Designing a nanobody against a C-type lectin domain

How does a binder grip a surface where oily side chains lie among polar groups, mostly on loops? Burying nonpolar atoms is favorable, but polar groups that lose their water need new partners. The target posing this problem is a C-type lectin domain-containing protein from Percomorphaceae.

Target sequence: DFSFHCFTVKRTGLTWNEAQHNCRHLEHGSHLADLKTLEDQVFVSSHLLNHNNLLLLWTGLNDQKEEGQPRWSDGSSYNLTNTLMTLLPANQTDCFALQRNVTGPGYFLTPFFCSIPLPFICQYQSK

Starting nanobody: EVQLQASGGGLVQAGGSLRLSCAASGRTLLDYEVAWFRQAPGKEREFVTAIIVILNVPSYTDSVKGRFTISRDNAKNTVYLEMNSLKPEDTAVYYCATAEWRPGEIPLDEDEYDYWGQGTQVTVSS

Backbone model:
Amino acid sequence: DFSFHCFTVKRTGLTWNEAQHNCRHLEHGSHLADLKTLEDQVFVSSHLLNHNNLLLLWTGLNDQKEEGQPRWSDGSSYNLTNTLMTLLPANQTDCFALQRNVTGPGYFLTPFFCSIPLPFICQYQSK
Amino acid sequence: EVQLQASGGGLVQAGGSLRLSCAASGRTLLDYEVAWFRQAPGKEREFVTAIIVILNVPSYTDSVKGRFTISRDNAKNTVYLEMNSLKPEDTAVYYCATAEWRPGEIPLDEDEYDYWGQGTQVTVSS
């Protein structure tokens, strides 16, 4: 495990729901990371690049409440124009992980079944 | 227990292409992370590429990015390494290996791989 700024990466493989539960119990107001802007995604990605073997991490983005309508942990809507994402298959409940870019630097948001155990990234509230 | 058979090596001129195969029996490769390692004469075995088979998520060492492609064929229980734009420094014995599925990560050290195929020789001439 390692931390930077208000984020903590957990290398234990947990399903999305288990990961969210784990994050929320670490500290008041903590949750799976809601990387709502390109700046947030680039910042987080820059700290992950030193870990060559870390390919996938759960984030707060999911469409479990309404299929095809991804929302962050806090319920706010996902804005496709501000992020890098692969388009989702319809008719599946999906959770989103940061996936390490194969052809260049950085990470992209990519959908997977929420039941897959993955490492994850928690976000703390600074206050 | 999984048994691995690597094949497809040979002699090719620089700039050429080869496709290596890693065919498995005994267990499905979907249970594993599959890697290719290579060992040049007088050097230690080094990581080249790997794939988390069930997720179809690959990783590559920097020296092969853009030239090599790892892929799976689940029906044939086989992983492939397509090597393009080959260079003399790619000359090595190539080995495929498996590790127990590890969520979201690919092991980079050979010590973490439990089952190994016999090597297949790739020779790239100038």

All structures and effects here come from a structure prediction model, and real binding may differ. Numbering is sequential along each chain, not by an antibody scheme. Residues belong to the nanobody unless marked as the target's. Each variant is made from and compared with the baseline, the best design so far.

1. L108 in CDR3 rests against target N53. What does L108->E do? Prediction: The modelled interaction gets much weaker, and no reliable binding arrangement emerges. A carboxylate may be costly to bury where leucine sits.

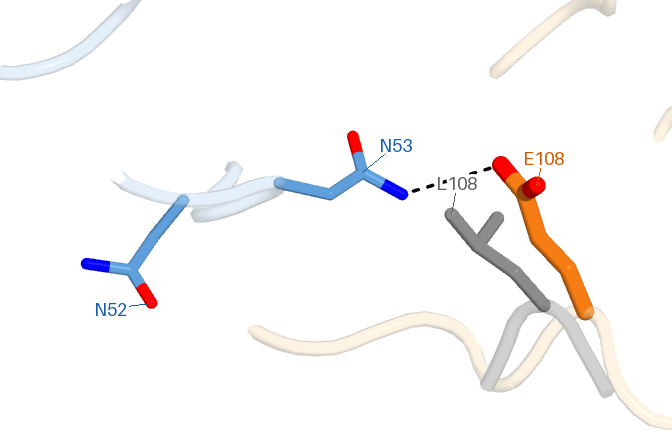
L108->E near target N52 and N53, with the old side chain gray, the new one orange and target residues blue. The close-ups each come from a single predicted structure, whose polar contacts are dashed; the discussion ignores those that don't recur across predictions.

2. G104 in CDR3 forms backbone hydrogen bonds with the main chain of target L55 and L56. How does G104->W fare? Prediction: It scores far below the baseline, and its placement is uncertain. The indole probably cannot fit where the backbones meet.

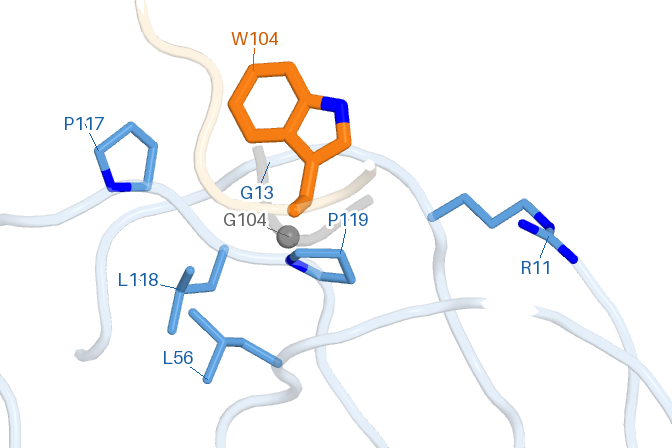
G104->W with target R11, G13, L56 and P117 to P119.

3. S59 in CDR2 touches target L55. What follows from S59->L? Prediction: The modelled interaction is about unchanged, so serine stays. L59 has no lasting contact and the nanobody shifts. I54 reaches target L56, nanobody L55 trades target I116 for Q99, and V57 leaves target L55 and F112. Gains and losses may cancel.

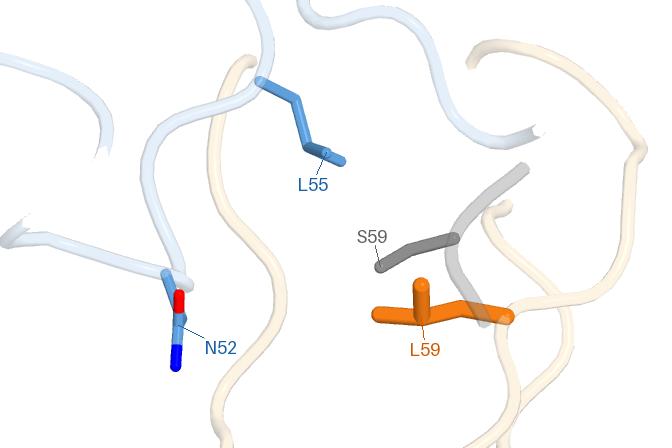
S59->L beside target N52 and L55.

4. Nanobody L55, in CDR2, lies against target F112 and I116. What is the effect of L55->Y? Prediction: The variant scores about level with the baseline and is not kept. Tyrosine meets target L56, I116 and L118 and hydrogen-bonds to the backbone of target P117. Losses may offset this, as V57 leaves target F112, W101 leaves target I116, and E105 leaves target N53.

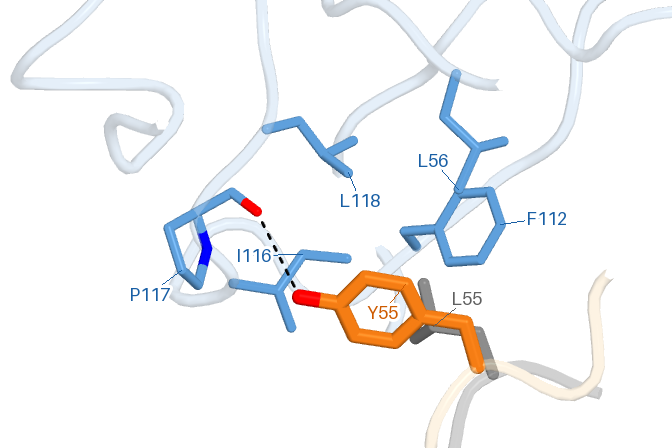
L55->Y with target L56, F112 and I116 to L118.

5. E105 in CDR3 forms a salt bridge with target R11 and touches target N53 and L54. What happens with E105->H? Prediction: The predicted effect is strongly negative, with no dependable pose. Histidine lacks the negative charge, so loss of the pairing with arginine is a likely cause.

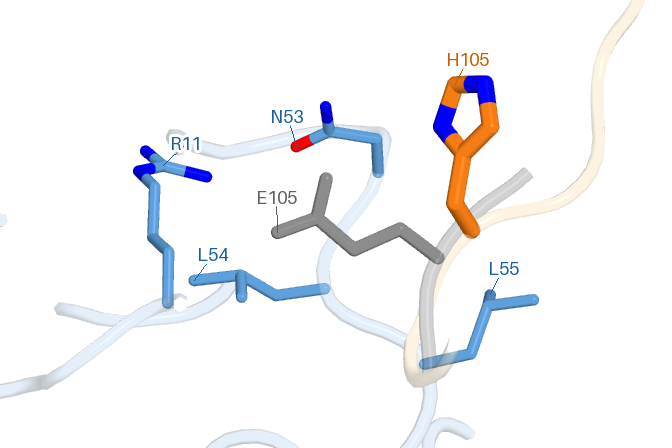
E105->H near target R11 and N53 to L55.

6. V57 in CDR2 nestles among target L55, L56, Q99 and F112. How does V57->A compare? Prediction: It is expected to be a much weaker binder, and the model cannot place it reliably. Alanine probably leaves this largely nonpolar patch underfilled.

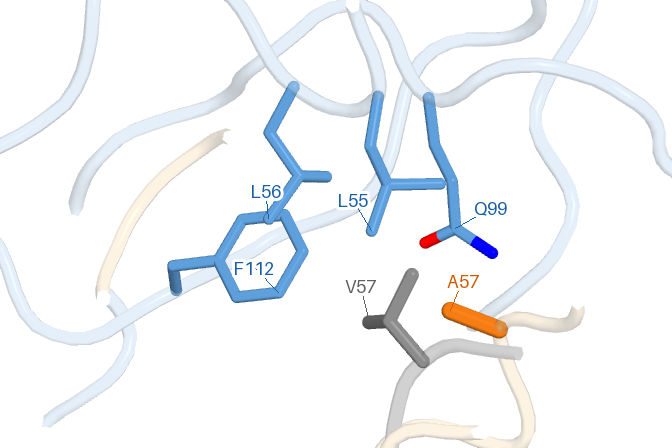
V57->A among target L55, L56, Q99 and F112.

7. G104 pairs with the backbone of target L55 and L56. What does G104->S do? Prediction: The variant scores far below the baseline, without a settled pose. Even a small side chain may crowd the target or disfavor a backbone shape open to glycine.

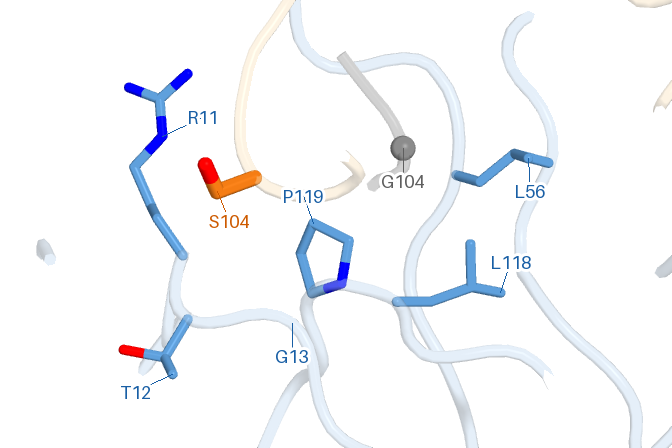
G104->S overlaid on the baseline pose, near target R11, G13, L56 and L118.

8. What about G104->E, at that same backbone contact with target L55 and L56? Prediction: The modelled interaction gets much weaker, and the complex is poorly defined. Aromatic, small polar and acidic replacements fare alike, suggesting that having no side chain is what matters.

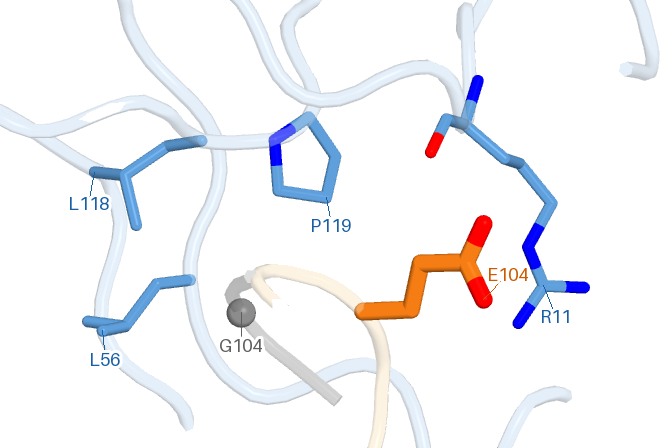
G104->E overlaid on the baseline pose, near target R11, L56, L118 and P119.

9. Nanobody L55 covers target F112 and I116. What comes of L55->D? Prediction: The predicted effect is strongly negative, leaving no trustworthy arrangement. These hydrophobic neighbors probably cannot compensate for stripping water from aspartate.

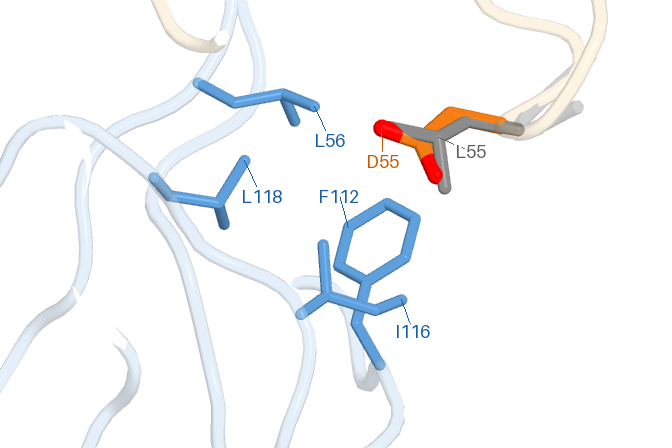
L55->D overlaid on the baseline pose, near target L56, F112, I116 and L118.

10. Nanobody L55 touches target F112 and I116, S59 touches target L55, and L108 touches target N53. What do L55->Y, S59->T and L108->M do together? Prediction: The combination scores below the baseline. Y55 keeps only target I116, which W101 loses. T59 retains target L55, and M108 meets target N52 and N53. Thinner hydrophobic packing may be responsible, but no single mutation can be blamed.

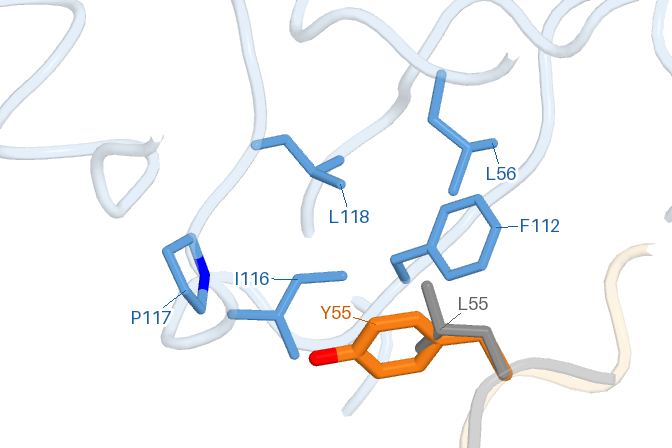
L55->Y in the combined variant, with target L56, F112 and I116 to L118.

11. W101 in CDR3 leans on target I116 and P117. How does W101->Y fare? Prediction: The modelled interaction gets stronger, and this variant becomes the baseline. Y101 hydrogen-bonds to the backbone of target P117, while E105 stops packing against target N53. A hydroxyl able to reach that carbonyl may suit the spot better than the larger indole.

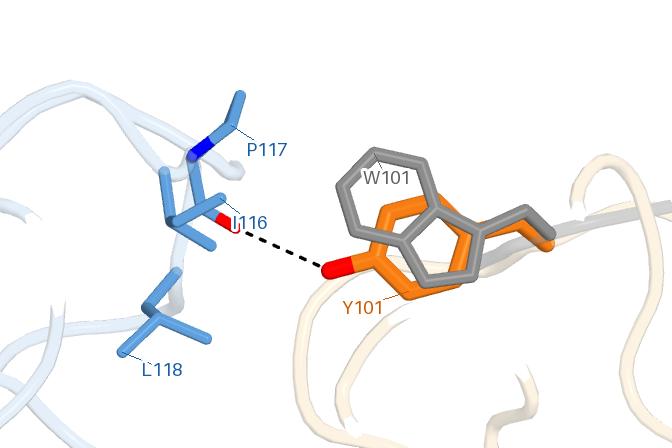
W101->Y beside target I116, P117 and L118.

12. I54 in CDR2 has no persistent contact with the target. What does I54->L do? Prediction: The predicted effect is positive, and the mutation joins Y101 in the baseline. The leucine has no lasting target contact either, so contacts do not explain the gain.

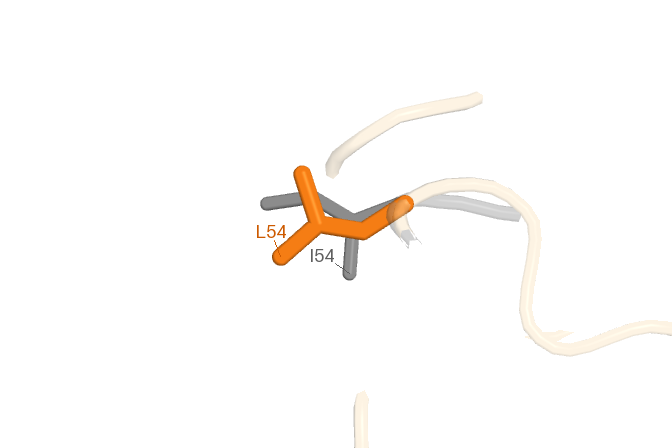
I54->L, with no target residue near enough to show.

13. In CDR3, Y101 bonds to the backbone of target P117, and P103 touches target G13, P117 and L118. I106 pairs backbones with target N53 and rests on target L55. What follows from Y101->I, P103->L and I106->Y? Prediction: This variant is expected to be a much weaker binder, with no reliable placement. The lost hydroxyl, lost proline rigidity or added bulk could each contribute.

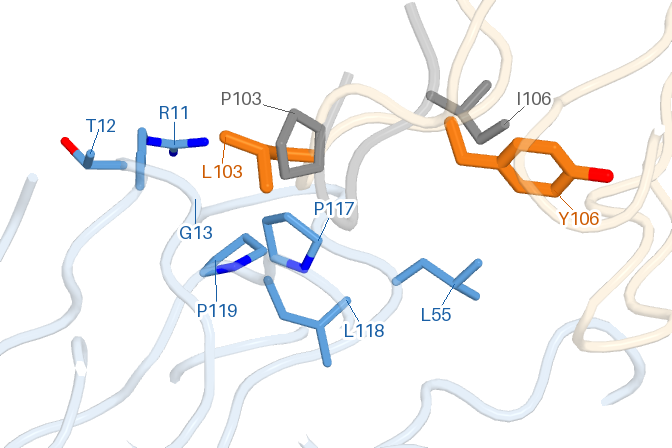
P103->L and I106->Y near target R11 to G13, L55 and P117 to P119.

14. Nanobody L55 still contacts target F112 and I116. What is the effect of L55->I? Prediction: It scores far below the baseline. Isoleucine only grazes target L56, F112 and I116, and V57 loses target Q99. Branching nearer the backbone may fit poorly among the present neighbors.

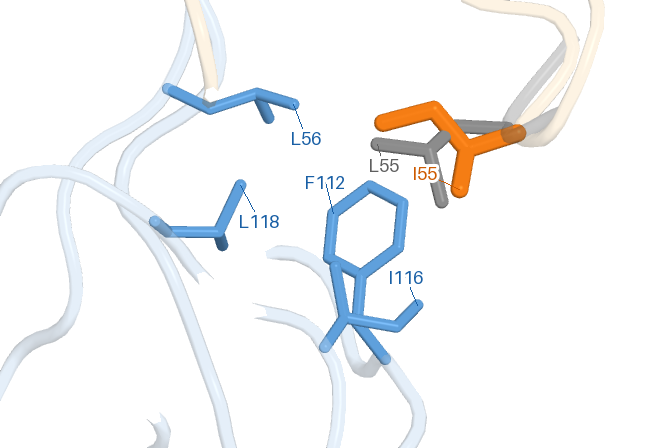
L55->I with target L56, F112, I116 and L118.

15. I52 in CDR2 sits against target L55. How does I52->L compare? Prediction: The modelled interaction gets weaker. Leucine touches the same target residue, so the contacts offer no clear reason.

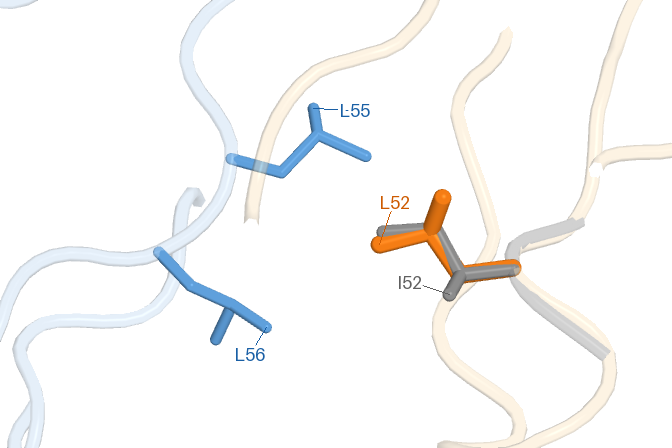
I52->L beside target L55 and L56.

16. P103 in CDR3 fits against target G13, P117 and L118. What happens with P103->D? Prediction: The predicted effect is negative. Aspartate merely brushes those residues and target R11 and P119. Hydrogen bonds from G104 to target L56 and from E105 to target N53 disappear, and V57 leaves target Q99. Proline may hold the loop in shape for its neighbors.

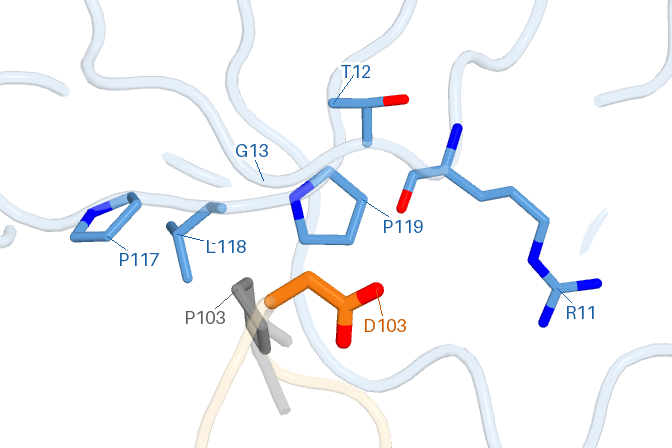
P103->D near target R11 to G13 and P117 to P119.

17. E33 in CDR1 has no stable target contact, I52 touches target L55, and nanobody L55 touches target F112 and I116. What do E33->A, I52->L and L55->I do together? Prediction: The variant scores above the baseline and replaces it. A33 makes no lasting contact, L52 keeps target L55, and I55 keeps target I116. Framework K65 now touches target V102 and T103 and bonds to the backbone of target N101, while V57 loses target Q99 and Y101 loses its bond to target P117. Both CDR2 mutations score worse alone, so context appears to matter. Neither that pair nor E33->A is tested separately, leaving the credit unassigned.

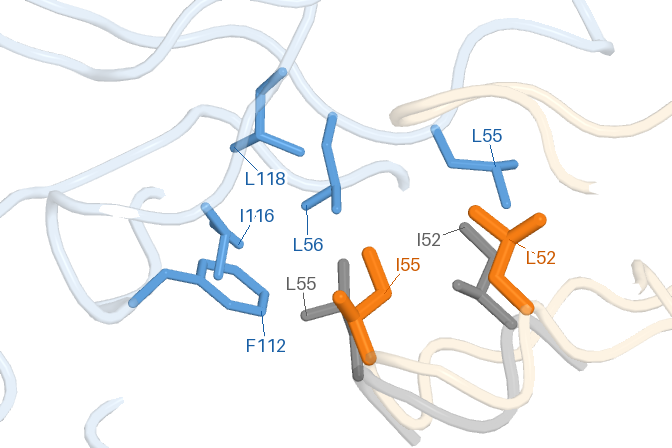
L55->I and I52->L with target L55, L56, F112, I116 and L118.

Variant 17 is the best overall. It carries E33->A, I52->L, I54->L, L55->I and W101->Y, has a confidently modelled interface, and is expected to be a much stronger binder than the starting nanobody.

Final sequence: EVQLQASGGGLVQAGGSLRLSCAASGRTLLDYAVAWFRQAPGKEREFVTAILVLINVPSYTDSVKGRFTISRDNAKNTVYLEMNSLKPEDTAVYYCATAEYRPGEIPLDEDEYDYWGQGTQVTVSS

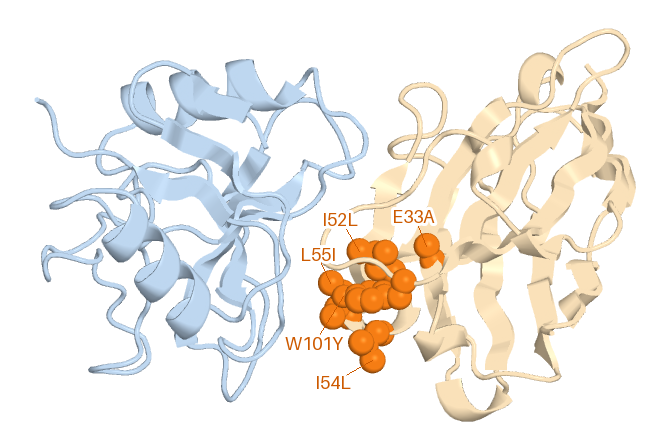
The final complex, with the target pale blue, the nanobody pale orange and side chains that differ from the start as orange spheres.

What does this target want from a binder? The predictions favor a CDR3 that pairs its backbone with target N53, L55 and L56 through G104 and I106. Around that pairing, they favor proline at 103, glutamate at 105 facing target R11, and leucine at 108. Tyrosine is preferred to tryptophan at 101, although its hydrogen bond does not persist in the final design.

In CDR2, the predictions favor nonpolar cover: valine at 57 against target L55, L56 and F112, and a hydrophobic residue at 55 against target I116. Leucine is preferred at 54, while the choice between leucine and isoleucine at 52 and 55 depends on the surrounding sequence. P58, Y60 and K65 extend the modelled interface onto the loop around target V102. The predictions argue against any side chain at 104, an acidic residue at 55, 103 or 108, shrinking V57, and removing the charge at 105.